# Minibinder substitutions against an Anabaena SbsA Ig-like domain-containing protein

Target, possibly a single domain of the protein: MPQPTFSDLFDNNTTLISSADFDAPTKTLTVVFSDAVTATQAFGAIVQSGQEWLVQNTDQSVNLASSAPTRNTSSRNGVAKDQINLSFQVYAPASDITYDPLQL

Starting binder: GELKITAKEDDDGVTITVRFKDSNGNEGELKVRVDKDGSVSVRKSSKDPKINALLLFAAILFHAIVYPDNPKYVQRILRLLIEAAN

All structures and outcomes below are computed predictions, not experimental measurements.

## Step 1

F20L, I65L, V74D and Q75H alter four contacting residues. Binder Phe20 rests on target Phe33, Ala39 and Ala42, Ile65 on target Phe6 and Trp53, Val74 on target Val90, and Gln75 on target Ala92.

The set is predicted to diminish binding sharply. Leu20 only grazes target Phe33 and Asp74 only grazes target Val90, while Leu65 trades target Trp53 for Leu9. Losing a ring and placing a charge beside a nonpolar residue are both plausible costs.

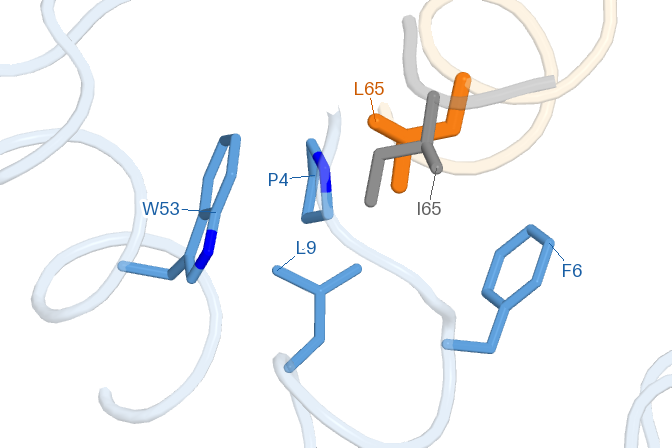
I65L near target Pro4, Phe6, Leu9 and Trp53, with the old side chain gray, the new one orange and target residues blue. The close-ups each come from a single predicted structure, whose polar contacts are dashed; a bond that most other predictions lack is treated as absent in the text.

## Step 2

G1V and L3I change the binder's N-terminus, where Gly1 and Leu3 form backbone hydrogen bonds with target Phe33 and Val31, respectively. F62I replaces a helix residue lying against target Phe6, Phe22 and Leu29.

This is expected to hurt badly, and no reliable complex emerges. The β-branched replacements may fit poorly, but there are no contacts to test that idea.

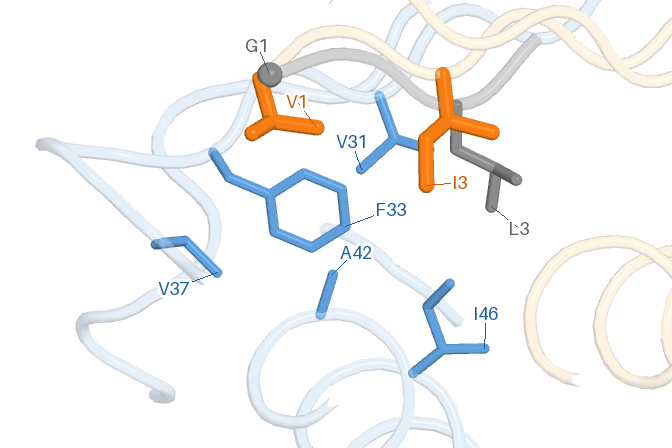
L3I and G1V near target Val31, Phe33, Val37 and Ile46.

## Step 3

F62Y adds a hydroxyl to the same ring, and P71Q replaces a proline that brushes target Asn63 and Tyr91. R19K and D48N affect residues with no lasting target contact.

Predicted binding is essentially unchanged, so the starting design remains the running best. Tyr62 hydrogen-bonds to the backbone of target Lys27 but loses target Phe6 and Phe22, and Gln71 settles against target Asn63. Gains and losses may cancel.

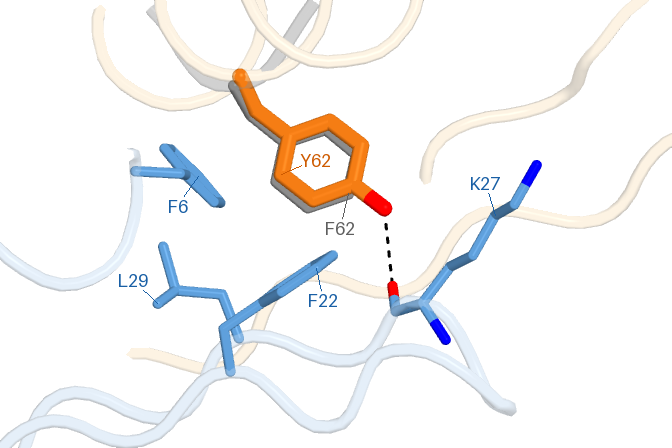
F62Y among target Phe6, Phe22, Lys27 and Leu29.

## Step 4

The substitutions are I5H, E9D, L54E and V74T. On the binder's first strand, Ile5 pairs with target Leu29 and Glu9 forms a salt bridge with target Lys27. Helical Leu54 meets target Ala42, Phe43 and Ile46, and Val74 meets target Val90.

A large drop in binding is predicted, with no dependable placement of the binder. Polar groups at formerly hydrophobic contacts, especially the charge of Glu54, are a likely cause.

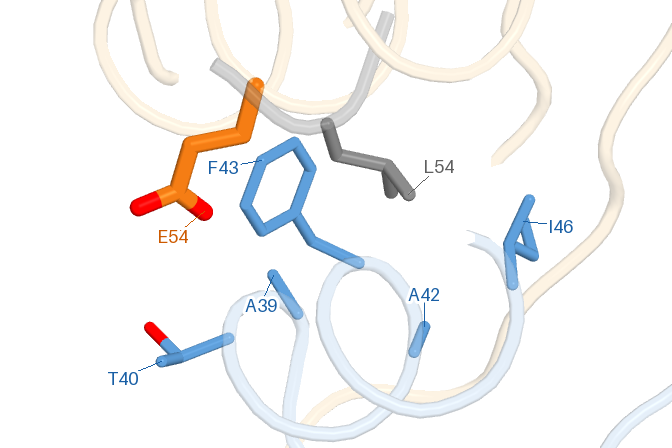
L54E facing target Ala39, Ala42, Phe43 and Ile46.

## Step 5

G1S gives the first residue a side chain. L61Q, F62Y and I65V lie in the binder's first helix, where Leu61 touches target Gly50, Phe62 touches target Phe6, Phe22 and Leu29, and Ile65 touches target Phe6 and Trp53.

The combination is predicted to boost binding and becomes the running best. Ser1 keeps the backbone pairing, rests against target Phe33 and Val37, and hydrogen-bonds to the latter's backbone. Gln61 meets target Leu9, and Val65 meets target Pro4 and Phe6. Tyr62 bonds to the target Lys27 backbone while retaining target Phe6 and Leu29. The added hydrogen bonds may contribute, but no substitution is isolated, and F62Y also featured in the neutral step 3.

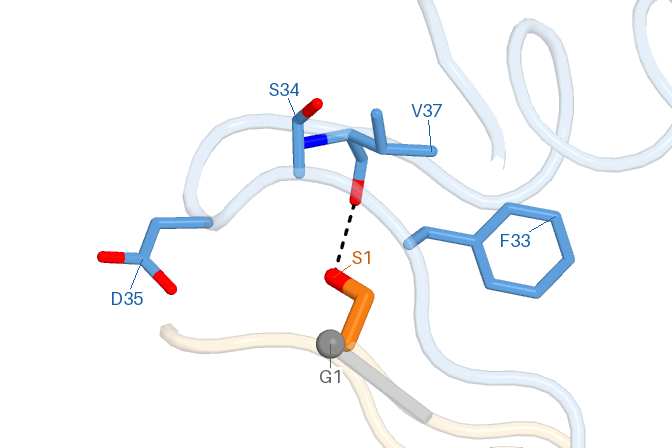
G1S beside target Phe33, Ser34, Asp35 and Val37.

## Step 6

A58G, A64V and P71Q replace lightly engaged residues. Binder Ala58 skims target Ile46, Ala64 skims target Gln3 and Leu64, and Pro71 skims target Asn63, Tyr91 and Pro93.

These changes are expected to help, and all three join the running best. Val64 now sits against target Pro4 and Leu64, and Gln71 against target Asn63 and Pro93, while Gly58 stays marginal. Modestly larger side chains probably fill gaps, although P71Q brought no net gain with its partners in step 3.

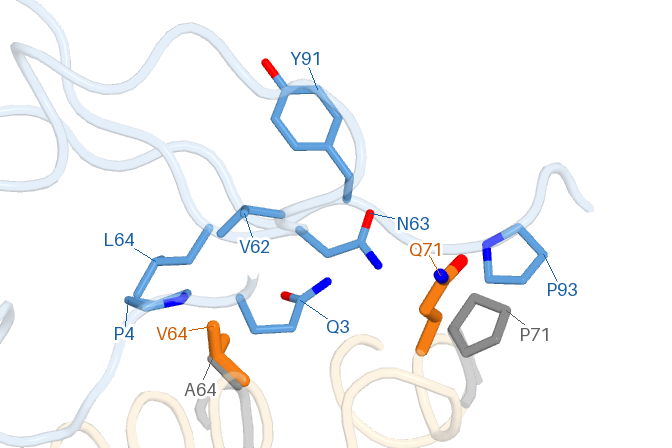
P71Q and A64V near target Pro4, Asn63, Leu64 and Pro93.

## Step 7

K4I replaces a strand lysine lying across target Thr28 and Thr30, and K50F a lysine in faint contact with target Ala39 and Thr40. V64Y enlarges the valine touching target Pro4 and Leu64.

Binding is predicted to diminish greatly. Phe50 reaches target Thr40 and Tyr64 bonds to the target Asn63 backbone, but Ile4 makes only glancing contacts. Tyr64 also gives up target Pro4, and binder Ile60 loses target Leu64, suggesting that the ring disturbs nearby packing.

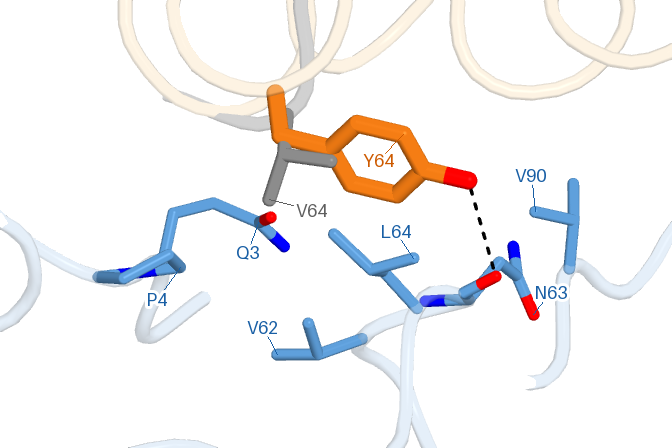
V64Y near target Pro4, Asn63 and Leu64.

## Step 8

I51L, L54F and Q71Y come next. Binder Ile51 grazes target Ala39, Leu54 covers target Ala39, Ala42, Phe43 and Ile46, and Gln71 contacts target Asn63 and Pro93.

The trio is expected to hurt considerably. Phe54 loses target Ala39 and binder Ala7 loses its packing against target Lys27, while Leu51 and Tyr71 keep their predecessors' partners. These small shifts do not explain so large a decline.

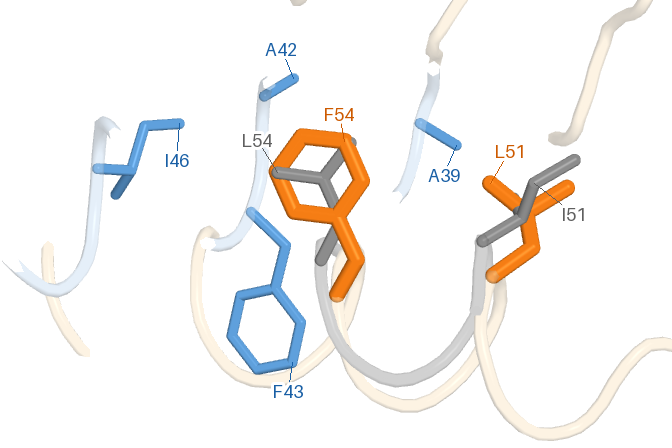
L54F and I51L opposite target Ala39, Ala42, Phe43 and Ile46.

## Step 9

V64Y and Q71D alter the contacts with target Pro4 and Leu64 and with target Asn63 and Pro93, respectively. I77L and R79E change second-helix residues that have no regular target partner.

The design is predicted to diminish binding. Tyr64 and Asp71 both hydrogen-bond to target Asn63, and Glu79 reaches target Leu104. However, target Pro4 and Pro93 lose these partners, and binder Ile60 again leaves target Leu64. The new bonds apparently fail to repay the lost packing.

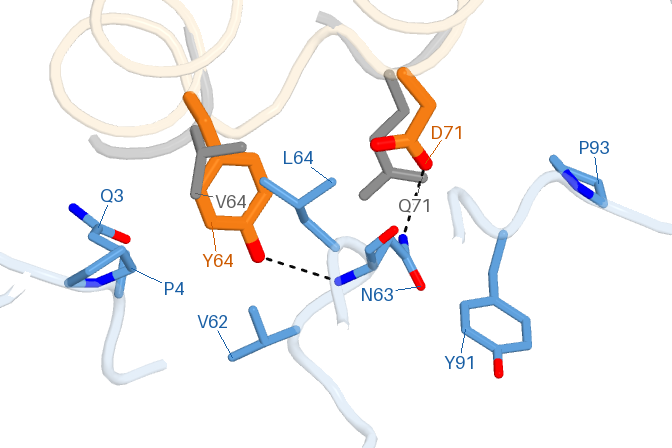
V64Y and Q71D around target Pro4, Asn63, Leu64 and Pro93.

## Step 10

Y62F removes the hydroxyl bonded to the target Lys27 backbone. A53M lengthens a residue touching target Phe43, and Y67F alters one that brushes target Lys27.

Together they are expected to hurt. Phe62 adds target Phe10 and Phe22 to its contacts but cannot form the hydrogen bond. Met53 only skims target Phe43, and Phe67 disengages. The hydroxyl at 62 may matter in this background, though the other substitutions could equally be responsible.

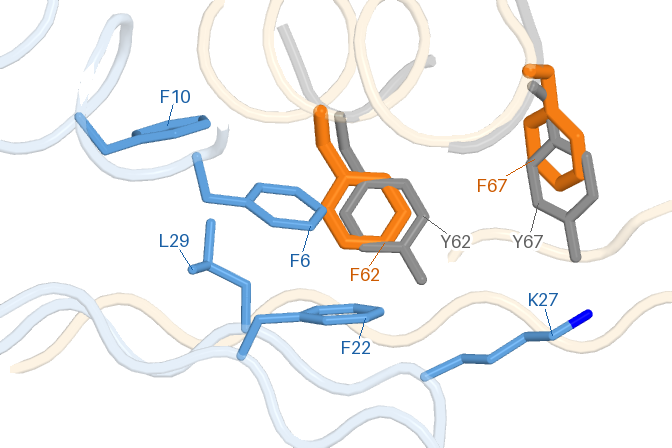
Y62F among target Phe6, Phe10, Phe22, Lys27 and Leu29.

## Step 11

G58L adds bulk where glycine scarcely reaches target Ile46, and Q71E puts a charge beside target Asn63 and Pro93. I82M changes a residue without a stable target contact.

The predicted loss of binding is large. Leu58 meets target Phe10 and Ile46, and Glu71 hydrogen-bonds to target Asn63. Yet binder Lys4, Ala7 and Ala53 lose packing against target Thr28, Lys27 and Phe43, respectively. Leucine may be wedging the surfaces apart.

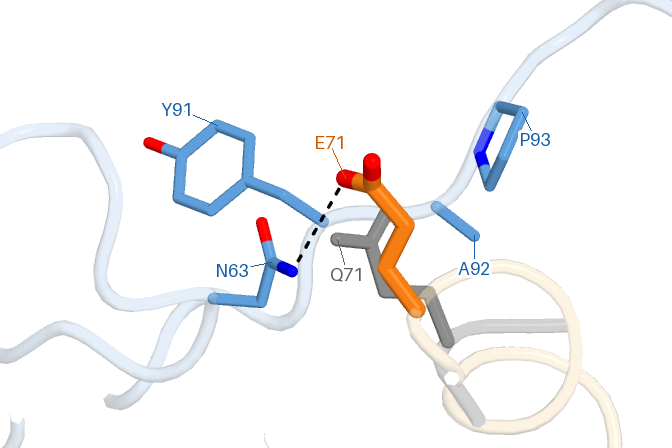
Q71E near target Asn63, Tyr91 and Pro93.

## Step 12

This step combines F20L, Q61R, Q71N and L78Y. Binder Phe20 lies on target Phe33, Ala39 and Ala42, Gln61 on target Leu9, Gln71 on target Asn63 and Pro93, and Leu78 on target Val90.

It is expected to hurt severely, and the binder's position becomes uncertain. Removing the ring at 20 is suspect, as in step 1, and so is placing arginine in largely nonpolar surroundings.

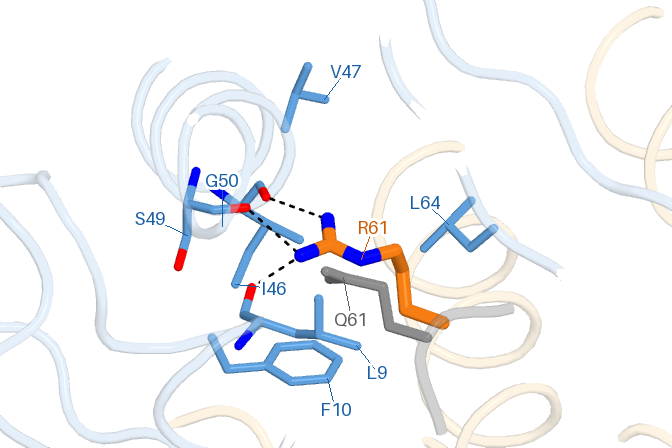
Q61R near target Leu9, Phe10, Ile46 and Gly50.

## Step 13

L3Y and F20Y introduce tyrosines at two positions that contact target Phe33. D22N alters a residue grazing target Val37, and I82M one with no persistent partner.

Predicted binding diminishes markedly. Tyr3 adds packing against target Val31 and Ile46, and Tyr20 bonds to the backbones of target Val37 and Thr38. Meanwhile, binder Ser1 loses target Val37 altogether, and binder Lys4 loses target Thr28. The tyrosines may crowd the N-terminus out of position.

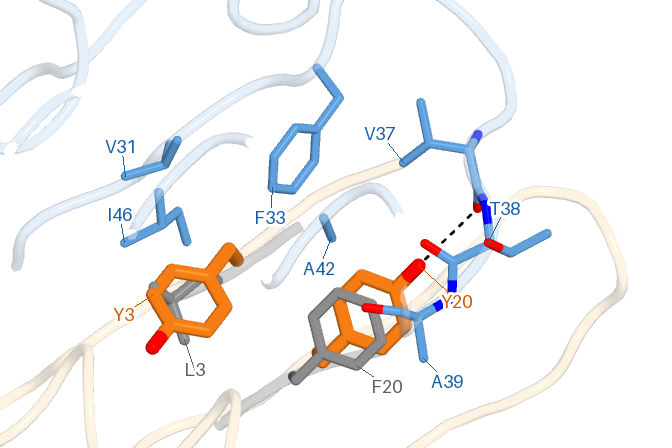
F20Y and L3Y around target Val31, Phe33, Val37 and Thr38.

## Step 14

E9Q neutralizes the partner of target Lys27, and L54V shortens the leucine spanning target Ala39, Ala42, Phe43 and Ile46. V66F changes a contact with target Phe6 and Phe22, and K72V one with target Pro93.

The set is expected to hurt. Gln9 forms no salt bridge and Val54 falls short of target Ile46, losses that probably outweigh the new contact between Phe66 and target Lys27. Val72 retains target Pro93.

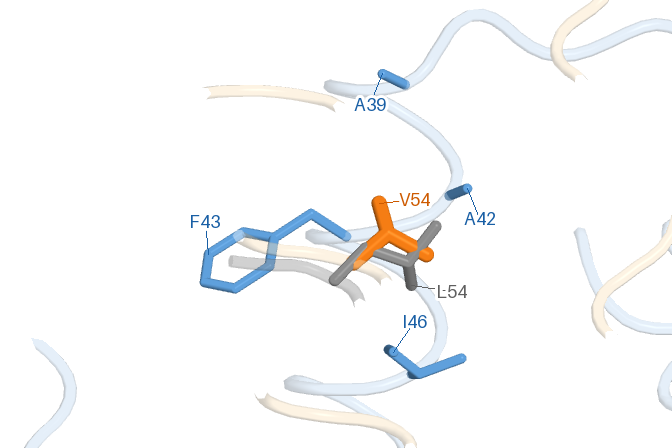
L54V facing target Ala39, Ala42, Phe43 and Ile46.

## Step 15

K4E and A7L affect strand residues that touch target Thr28 and Thr30, and target Lys27, respectively. F20M replaces the ring over target Phe33, Ala39 and Ala42, and A53E the alanine against target Phe43.

These substitutions are predicted to diminish binding substantially. Leu7 preserves its contacts, but Met20 keeps only target Phe33, and both new glutamates touch the target weakly. Thinner packing at several sites is the likely reason.

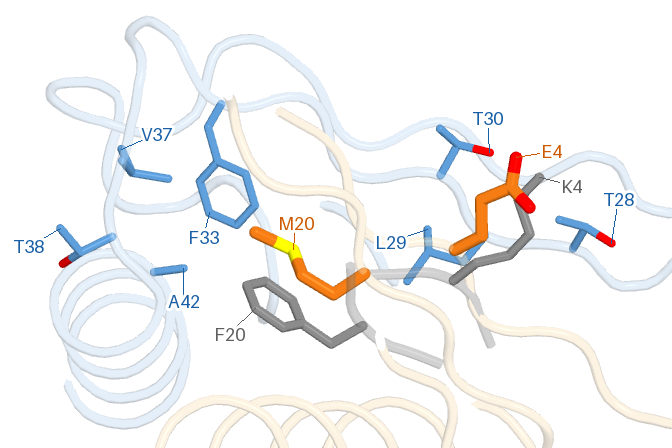
F20M and K4E near target Thr28, Thr30, Phe33 and Ala42.

## Step 16

F20S strips away the same ring. V65L enlarges the residue against target Pro4 and Phe6, and Q71L makes the contact with target Asn63 and Pro93 nonpolar.

The result is expected to hurt greatly, with no trustworthy bound arrangement. Serine probably leaves a cavity at 20, although leucine at 65 also accompanied the decline in step 1.

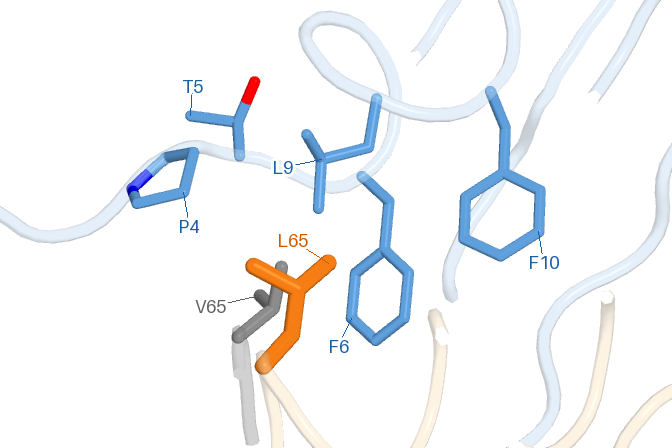
V65L near target Pro4, Phe6, Leu9 and Phe10.

## Step 17

E9W replaces the salt-bridge partner of target Lys27, and Y62E the ring against target Phe6 and Leu29. S23E and K72R change a residue skimming target Asp35 and Ala36 and one touching target Pro93.

A steep fall in binding is predicted, and the complex cannot be modelled with confidence. Burying Glu62 among hydrophobic residues while removing the salt bridge could account for it.

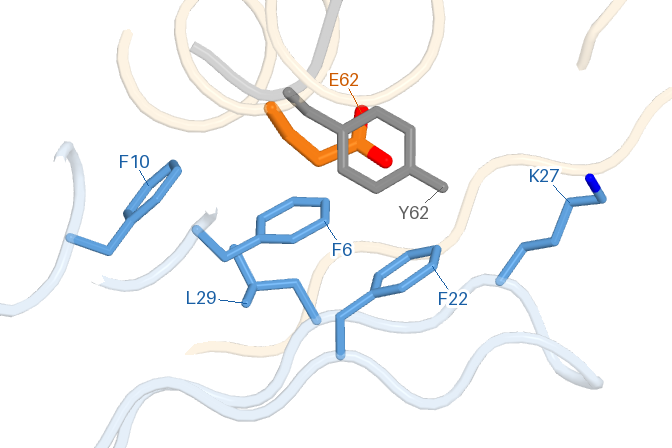
Y62E among target Phe6, Phe10, Phe22 and Leu29.

## Step 18

L3F, A7L and E9I alter the first strand, where Leu3 contacts target Val31 and Phe33, and Ala7 and Glu9 engage target Lys27. I51V trims a residue grazing target Ala39.

The changes are expected to hurt heavily. Backbone pairing survives and Phe3 reaches target Ile46, but Ile9 touches target Lys27 without a salt bridge. Binder Phe20 loses target Phe33 and binder Ser1 loses packing against target Val37, again suggesting that a ring at 3 crowds its neighbors.

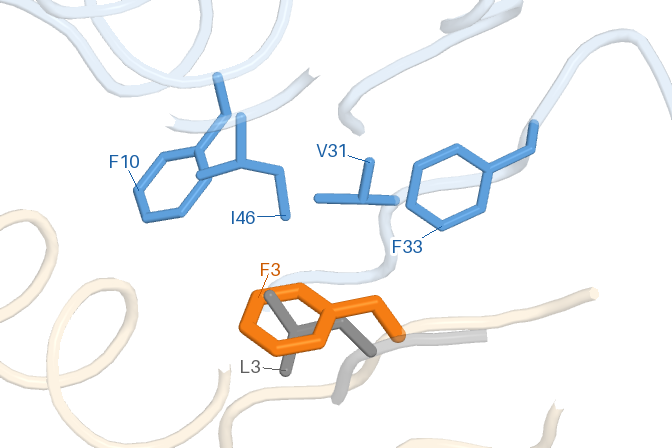
L3F near target Phe10, Val31, Phe33 and Ile46.

## The final design and what the target favors

The best design overall comes from step 6. It carries G1S, A58G, L61Q, F62Y, A64V, I65V and P71Q, and is predicted to bind far better than the start, with a confidently modelled interface.

Final binder: SELKITAKEDDDGVTITVRFKDSNGNEGELKVRVDKDGSVSVRKSSKDPKINALLLFGAIQYHVVVYPDNQKYVQRILRLLIEAAN

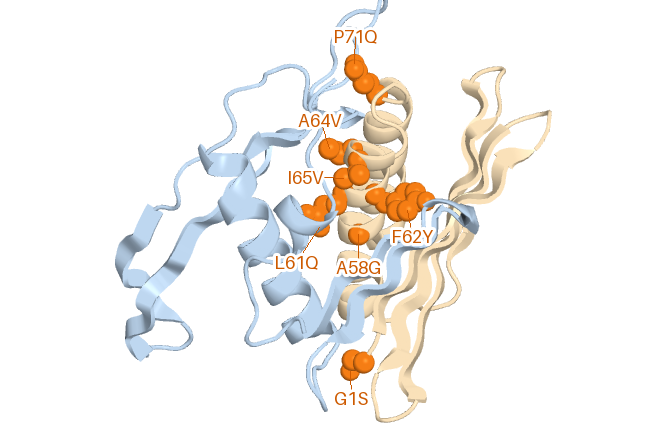
The whole final complex, with the target pale blue, the binder pale orange and side chains that differ from the start shown as orange spheres.

Because substitutions come in groups, preferences at single positions are inferences. The predictions favor a binder strand whose residues 1, 3, 5 and 7 pair with the backbones of target Phe33, Val31, Leu29 and Lys27. Along it, they favor serine at 1, leucine at 3, lysine at 4 and glutamate at 9 for the salt bridge to target Lys27.

Hydrophobic packing is favored from binder Phe20 against target Phe33, Ala39 and Ala42, and from binder Leu54 and Phe57 against target Phe43 and Ile46. Every design replacing Phe20 or Leu54 fares worse. Position 62 suits an aromatic ring, preferably tyrosine, which can also bond to the target Lys27 backbone. Compact valines at 64 and 65 fit against target Pro4. In the second helix, Gln71 suits target Asn63 and Pro93, while Val74 and Leu78 supply nonpolar cover for target Val90.

The predictions disfavor rings at binder positions 3 and 64, bulk at 58, and charges at hydrophobic contacts such as 54, 62 and 74. They also disfavor gaining a local contact or hydrogen bond at the expense of established packing elsewhere.